Interviewer: The target is a GntR family transcriptional regulator from Rhodospirillales.

Target sequence: MDFERKRGEALWSQIANALARDIREGVYPHDTRLPTEARLAQGYGVNRHTVRRALEELAKARIIRTEHGRGSFVAEEVLDYRIGQRPRFSEWVRGHNRTPLGDILMLEETALDTLPEATAAAEALRLAPAQPVILLERIGSADSTPISLSRHIFPARALPGLLEALRHSGSITAALAALGIADYTRKWTRVCARQPDAREARLLRMARSDALLATESLNIAEGGAPIEFGLSIYPAPRVQLVFEP

Starting minibinder: SSSSSSGSSSSIKKKIRKILFKIVIALILKIHKLEKQLQKNNDNDYNPKKAEFLKKQIKKAIKLKEEVRKIALSL

The two are predicted to dock like this:
């Protein structure tokens, strides 16, 4: 039976697209094993040859890898996050041919001294402890794999309208641009390593014994005004930070 | 959320928004748990009916998470 005549287009291509979509949507997490060719063929209602052809195309595209005698696995990639003057999450993830996704875990305006980061953020942002700030907490993902958990602290009085812009957009770059701040840069990034706490481990899908990379950072507007203090964590098994002077 | 008229209404919306974000976090953790169960099924004594059920549950949870997040941001 010619599987091209079944549907007017190649069945293997349809199956490859369905698998890629399932991987992208998190049905098969990265660095995990796919069902066998036989099981996939049963599930899709096609012969094994069609599935093998689809898997071969996904392997060529580096969406999966085949380990001889062990089956097919969703590709794992240690993602290189390049820290320059204008680091951008979406550009980072797309540079690895993966879909940038994210969830907002908190967005609020509050007094700076109610936050655990109060001392470091007050120093970096040049704010008195009781000054209002906007807190944004996000989890970032490549496809469906969590690769970052971040807290972003902005001076609320210096950035009127930012909270509403973030509620509508969720993109820091777009929200700041809406306020007329289109060109901001990273002044410094401080990096250390530690182990995750229980919440961090669950959200990033890490073992408590794994290492994470923790960053503190300051972004400034033209003229040097501080606009954002950031705290981010990255699972070291999945992310490397790259500095290119 | 765009309203400037009432502090009481704004305070209630803030409380509801915080609850909705906690639900988003709970759904993220549920998705992680379901993905782990699917991986276990793929590795040991594969059951294709269980795999299809878990895949369906994962997709439903992702969709619900996205809808809850939208509501939280719109308040």
């Amino acid at each position: 039976m010619d599987f091209e005549r079944k549907r007017g287009e190649a069945l293997w291509s349809q199956i490859a697209n369905a698998l890629a979509r399932d991987i992208r949507e998190g049905v098969y997490p990265h660095d995990t094993r796919l069902p066998t060719e036989a099981r996939l063929a049963q599930g899709y209602g096609v012969n094994r040859h069609t599935v093998r052809r689809a898997l071969e195309e996904l392997a060529k595209a580096r969406i999966i890898r085949t380990e001889h005698g062990r089956g097919s696995f969703v590709a794992e990639e240690v993602l290189d996050y390049r820290i320059g003057q204008r680091p951008r999450f979406s550009e980072w993830v797309r540079g690895h041919n993966r879909t940038p996704l994210g969830d907002i875990l908190m967005l609020e305006e509050t007094a700076l001294d109610t936050l655990p980061e109060a001392t470091a953020a007050a120093e970096a942002l040049r704010l008195a402890p009781a000054q209002p700030v906007i807190l944004l907490e996000r989890i970032g993902s490549a496809d469906s794999t969590p690769i970052s958990l971040s807290r972003h602290i902005f001076p609320a009085r210096a950035l009127p309208g930012l909270l509403e812009a973030l509620r509508h957009s969720g993109s820091i770059t777009a929200a700041l641009a809406a306020l007329g701040i289109a060109d901001y840069t990273r002044k410094w990034t401080r990096v250390c390593a530690r182990q995750p706490d229980a919440r961090e481990a669950r959200l990033l899908r890490m073992a408590r014994s794994d290492a994470l990379l923790a960053t503190e950072s300051l972004n400034i507007a033209e003229g040097g005004a501080p606009i954002e203090f950031g705290l981010s964590i990255y699972p070291a098994p999945r992310v490397q930070l790259v500095f290119e002077p | 959320s765009s309203s400037s008229s009432s502090g009481s209404s704004s305070s209630i919306k803030k409380k509801i928004r915080k609850i909705l974000f906690k639900i988003v976090i709970a759904l993220i953790l549920k998705i992680h748990k379901l993905e782990k169960q699917l991986q276990k099924n793929n590795d040991n004594d594969y059951n294709p009916k269980k795999a299809e059920f878990l895949k369906k549950q994962i997709k439903k949870a992702i969709k619900l998470k996205e809808e809850v997040r939208k509501i939280a941001l719109s308040l």

Every structure and binding effect discussed here is computed rather than measured.

If the binder carries I25L+Q39N+P48A, does its predicted binding get stronger?

Designer: No, it is predicted to weaken. In the parent, binder I25 rests against target L105, Q39 hydrogen-bonds to the backbone of target R33, and P48 grazes target Q42. The new design cannot be placed reliably on the target, so the contacts cannot tell us which substitution hurts. The starting binder remains the parent.

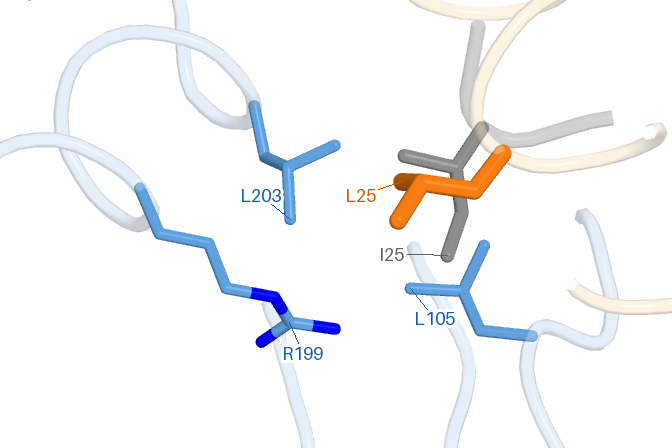
I25L with target L105, R199 and L203, showing the old side chain in gray, the new in orange and target residues in blue. In every panel, a dashed line is a polar contact in that particular model; only those that persist from model to model count as bonds in the text.

Interviewer: How does L73F affect the thermodynamic favourability of binding?

Designer: It is essentially unaffected in the prediction. On the binder's second helix, L73 touches target I104, and the larger phenylalanine also reaches L107 and R167. But the binder shifts, losing contacts that include its K18 salt bridge to target E108, and bringing its E66 near the similarly charged target D103. Gains and losses may cancel, and L73 stays.

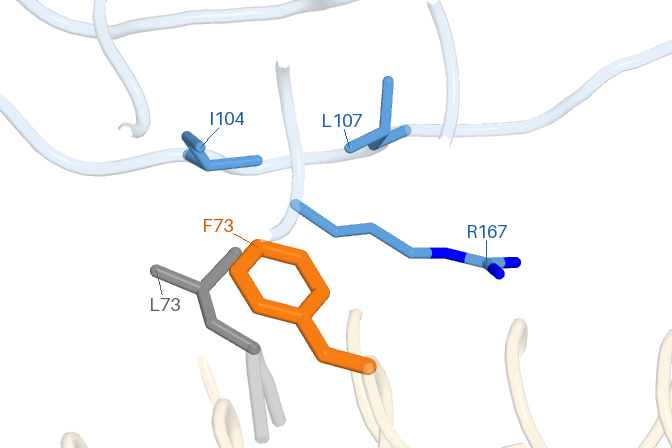
L73F with target I104, L107 and R167.

Interviewer: Y46L would impair recognition of the target. True?

Designer: Not true; recognition is predicted to improve. Y46, in a binder loop, lies against target P35 and R39, whereas leucine finds no lasting partner. The binder repositions, giving up contacts with target V27, R33 and P35, while its H32 gains a hydrogen bond to target R205. Perhaps removing the ring lets the first helix settle better elsewhere. This design becomes the parent.

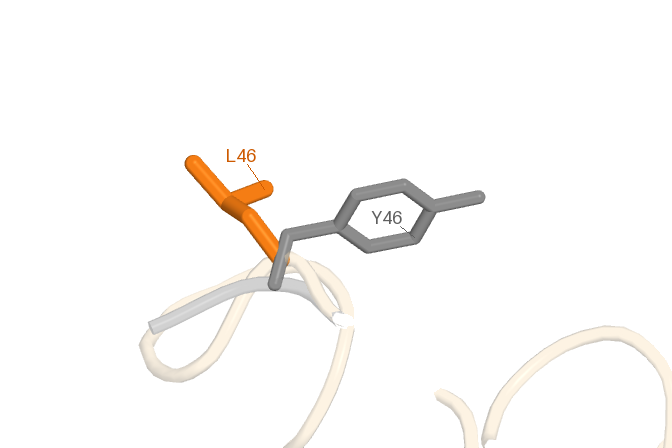
Y46L, with the old binder laid onto the new pose and no target residue near enough to draw.

Interviewer: Would L29W+H32Y make binding stronger?

Designer: No, predicted binding weakens instead. Both positions are on the binder's first helix. L29 contacts target R202 and L203, but tryptophan keeps only R202. H32 touches target L203 and R205 and hydrogen-bonds to R205 and the R202 backbone, while tyrosine merely leans on R205. The larger rings may fit this patch poorly, though their effects cannot be separated. Neither is kept.

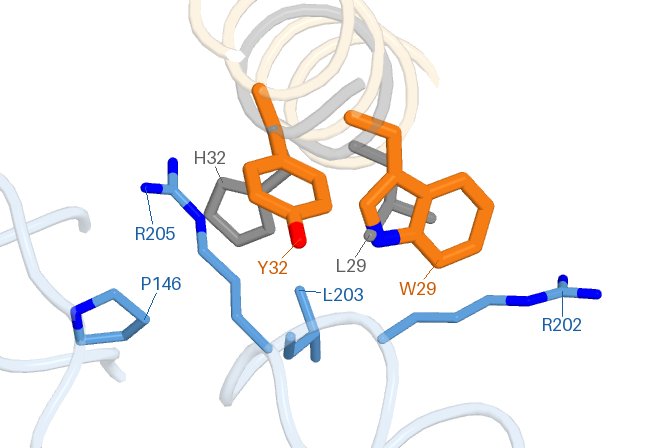
L29W+H32Y with target P146, R202, L203 and R205.

Interviewer: What happens to the favourability of binding with K14R+R17Y?

Designer: The computed favourability goes down. Binder K14 only brushes target E108 and T110, and arginine there holds no stable contact. Replacing R17 removes a positive charge near target R167, and the tyrosine meets target M106 and L107, hydrogen-bonding to the latter's backbone. Elsewhere, binder I28 gains target I139, and L73 trades target I104 for a backbone hydrogen bond to R167. These contacts do not readily explain the decline. The parent stands.

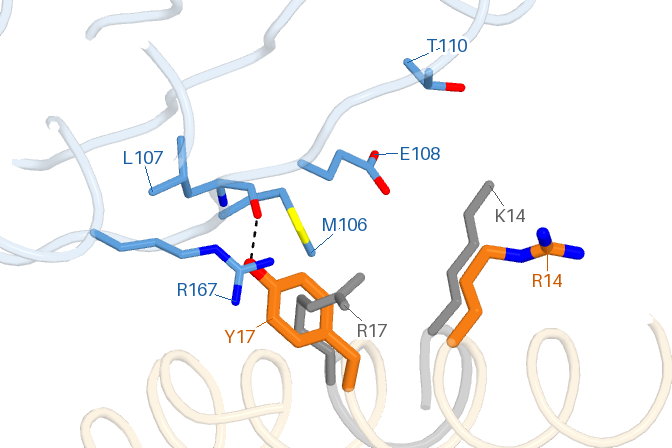
K14R+R17Y with target M106, L107, E108, T110 and R167.

Interviewer: Is it true that K18R+D45N would impair recognition?

Designer: No, modelled recognition improves. In the current parent, K18 on the first helix hardly reaches target M106 and E108. Arginine, with its longer reach and broad charged tip, lies against M106 and forms a salt bridge with E108. Binder L73 also gains a backbone hydrogen bond to target R167. Loop position 45 has no persistent contact either way, so K18R is the likelier contributor, though it is not tested alone. Both are carried forward.

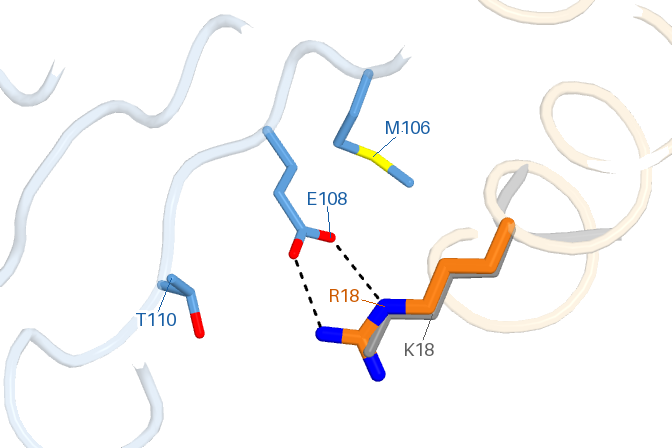
K18R with target M106, E108 and T110.

Interviewer: With K14R+F21N, does the binder hold on more tightly?

Designer: No, it is expected to bind more weakly. F21, on the binder's first helix, spreads across I104, L105 and M106 of a target strand. The small, polar asparagine retains only L105. Binder position 14 also loses a hydrogen bond to target T110, although I28 picks up target I139. Reduced nonpolar coverage of the strand is a plausible cause, but K14R may share responsibility. Both are dropped.

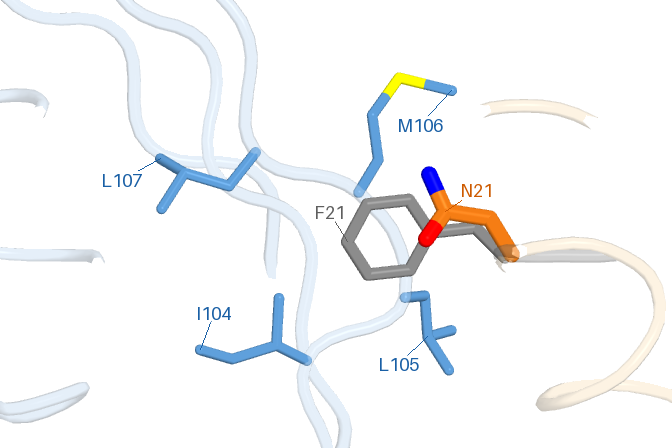
F21N with target I104, L105, M106 and L107.

Interviewer: How does binding favourability respond to R18H?

Designer: It is predicted to stay about level. Histidine keeps the contact with target M106 and replaces the salt bridge to E108 with a hydrogen bond. That suggests binder position 18 can manage without a full positive charge if it still offers E108 a polar partner. The parent keeps R18.

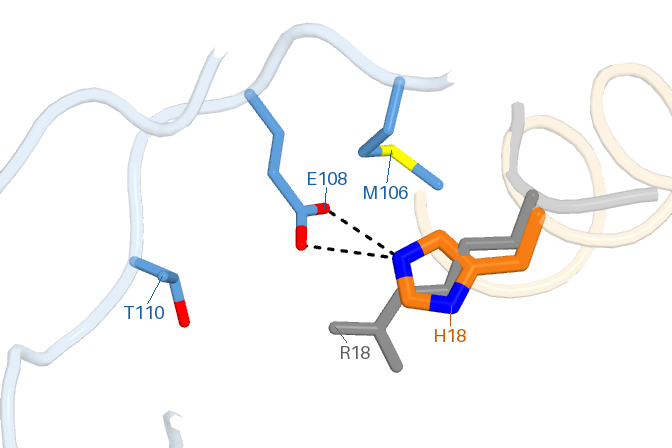
R18H with target M106, E108 and T110.

Interviewer: Suppose I say R17Y+R18F would impair recognition. Is that true?

Designer: True, and the predicted impairment is large. In this parent, both binder arginines form salt bridges with target E108. Y17 instead contacts target L107 and hydrogen-bonds to its backbone, while F18 sits against M106 and E108 with no way to donate a hydrogen bond. Binder L73 also loses target I104. Depriving the E108 carboxylate of both partners probably costs more than the rings return. The arginines stay.

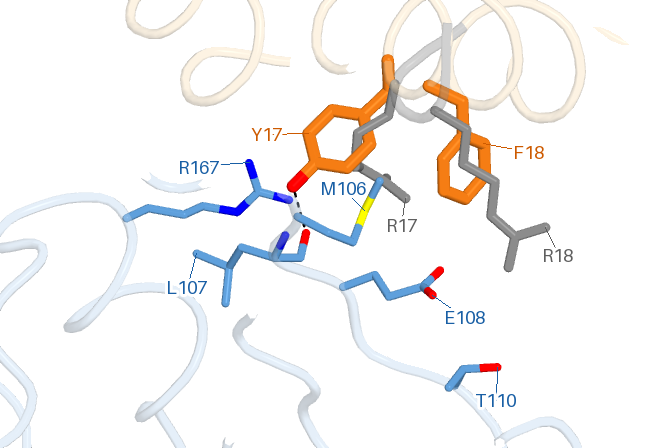
R17Y+R18F with target M106, L107, E108, T110 and R167.

Interviewer: If the binder carries F21L+V24R+D43Y, does binding strengthen?

Designer: No, predicted binding is far weaker, and no dependable arrangement of the complex emerges. In the parent, F21 covers target I104 through M106, V24 skims target I104, and D43 lightly touches target R33 and F73. Shrinking the ring while adding a bulky charge beside that nonpolar patch could disrupt the fit, but there are no trustworthy new contacts to confirm it. The parent is unchanged.

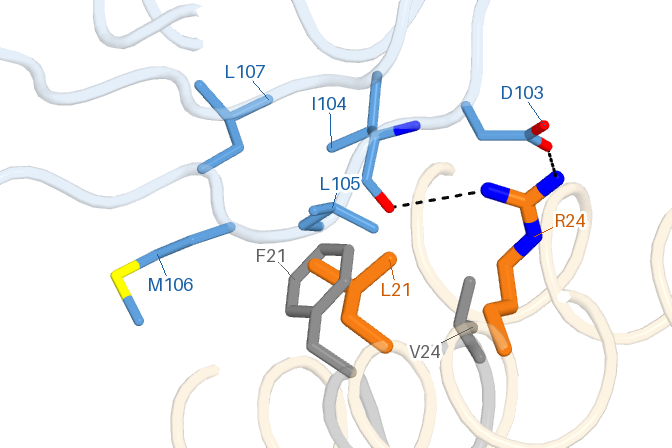
F21L+V24R with the target strand from D103 to L107.

Interviewer: What does H32Y+K65H do to the favourability of binding?

Designer: It falls sharply in the prediction. The parent's H32 nestles against target L203 and R205, and K65, on the second helix, makes a salt bridge with target D103. With both replaced, the binder's placement is uncertain. Histidine is shorter than lysine and mostly neutral, so it would probably lose that bridge. H32Y has now appeared in two poorer designs, though never alone. Neither substitution survives.

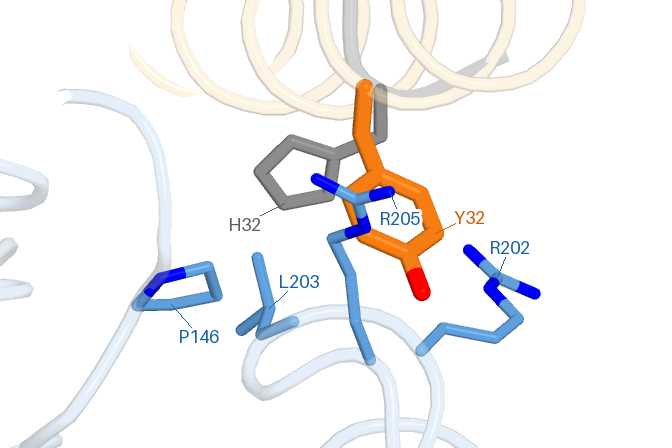
H32Y, laid onto the earlier design's pose, with target P146, R202, L203 and R205.

Interviewer: True or false: F21T+I28F would impair recognition?

Designer: True; modelled recognition suffers badly. Binder F21 and I28 lie along the same target strand, at I104 through M106 and at D103 respectively. The new design has no convincing bound position. Threonine may cover too little and it suits helices poorly, while phenylalanine at 28 may crowd the surface. Both are discarded.

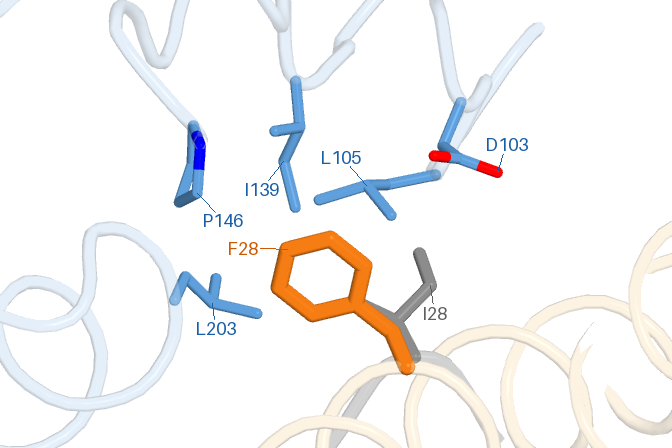
I28F with target D103, L105, I139, P146 and L203.

Interviewer: Would binding get stronger with K36E+R69Q?

Designer: Yes, it is predicted to strengthen. On the binder's second helix, position 69 gives up its salt bridge to target D103, but glutamine stays against I104 and hydrogen-bonds to its backbone. An amide is well suited to pairing with exposed backbone groups on a strand. Binder K36 has no regular partner, whereas E36 just reaches the oppositely charged target R205. Binder D43 also gains contact with target F73. Either substitution could be responsible, and both enter the parent.

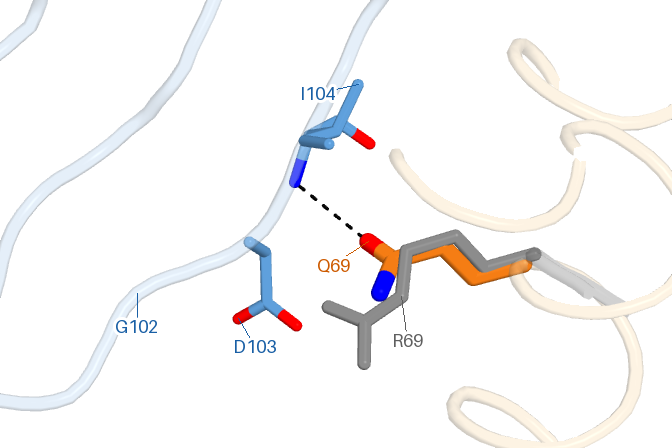
R69Q with target G102, D103 and I104.

Interviewer: How is the favourability of binding affected by K40R?

Designer: The computed favourability hardly moves. K40, on the binder's first helix, touches target R70, while arginine keeps the charge but does not sustain the contact. That contact probably contributes little. K40 remains.

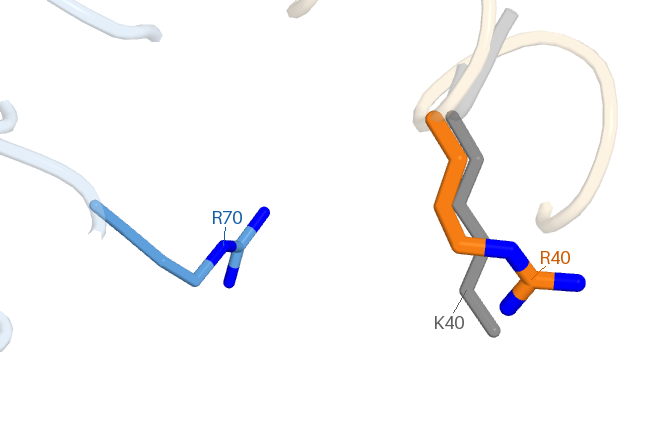
K40R with target R70.

Interviewer: R18F+F21M+K40P would impair recognition. Does that statement hold?

Designer: It holds, with a large predicted loss. Binder position 18 loses both target M106 and the E108 salt bridge. M21 keeps target I104 and L105 but also lets go of M106. P40 no longer meets target R70, and binder D43 loses its contacts with R70 and F73, possibly because proline distorts the helix. Any of these could matter, and none of the substitutions is retained.

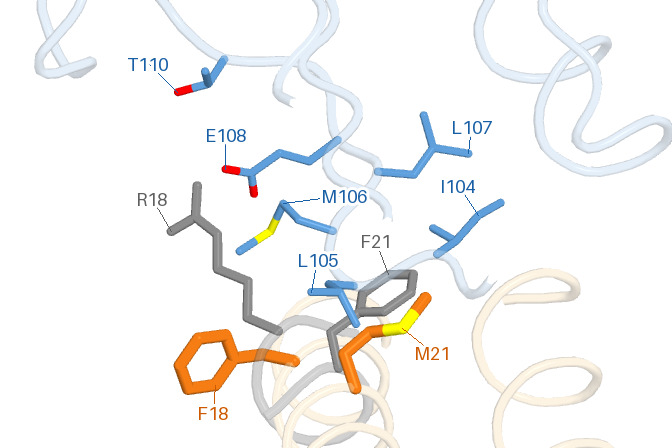
R18F+F21M with target I104 through E108 and T110.

Interviewer: If the binder carries I25E+N42Y+L73I, does it bind more strongly?

Designer: Yes, predicted binding gets stronger. Binder I25 rests on target L105, whereas E25 lies against R199 and L203 of a target helix, forming a salt bridge with R199. I73 keeps target I104, leaves L107, and contacts R167, with a backbone hydrogen bond to it. Binder position 42 has no settled contact before or after. Elsewhere, binder R17 gains a salt bridge to target E108 and Q69 a hydrogen bond to target D103, while D43 loses target R70 and F73. The new charge pairs are a reasonable explanation, but no substitution is isolated. All three are kept.

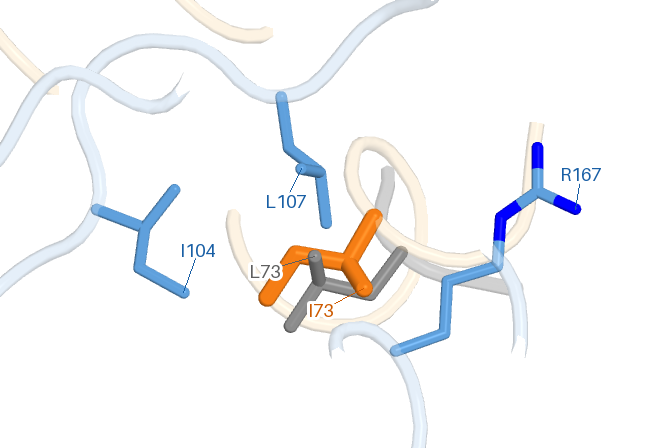
L73I with target I104, L107 and R167.

Interviewer: Which design is best overall?

Designer: That one, carrying K18R+I25E+K36E+N42Y+D45N+Y46L+R69Q+L73I. It is predicted to bind far better than the start, and its interface is modelled with confidence.

Final sequence: SSSSSSGSSSSIKKKIRRILFKIVEALILKIHKLEEQLQKNYDNNLNPKKAEFLKKQIKKAIKLKEEVQKIAISL

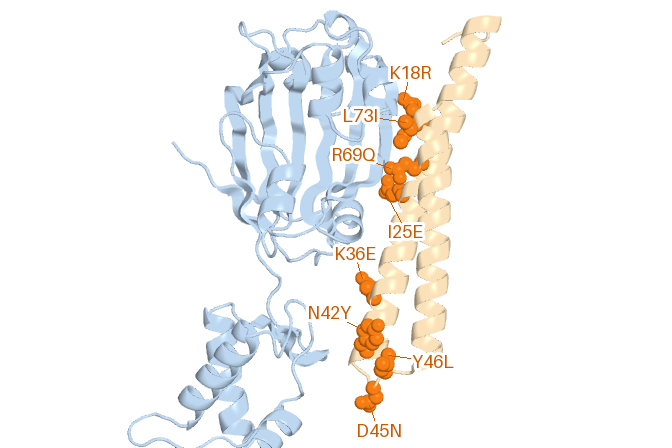
The whole final complex, with the target in pale blue, the binder in pale orange and side chains that differ from the start as orange spheres.

Interviewer: So what does this target want from a binder?

Designer: The predictions favour a nonpolar centre surrounded by matched polar partners. At the centre, binder F21 covers target I104 through M106, with aliphatic side chains nearby: I28 at target D103 and I139, L29 at target R202 and L203, and I73 at target I104 and R167.

Around it, they favour arginines at binder positions 17 and 18 for target E108, with histidine tolerated at 18. Binder K65 and Q69 serve target D103, and Q69 also bonds to the I104 backbone. Glutamates at binder positions 25 and 35 pair with target R199 and R205, while the compact H32 hydrogen-bonds to the target's R202 backbone. In the binder loop, leucine is preferred to tyrosine at 46 despite touching less.

The predictions disfavour designs that replace F21 with a smaller or nonaromatic residue, put tyrosine at 17 or phenylalanine at 18, or add bulky rings at 28, 29 or 32. Those warnings all come from combined substitutions, so each position's share is an inference.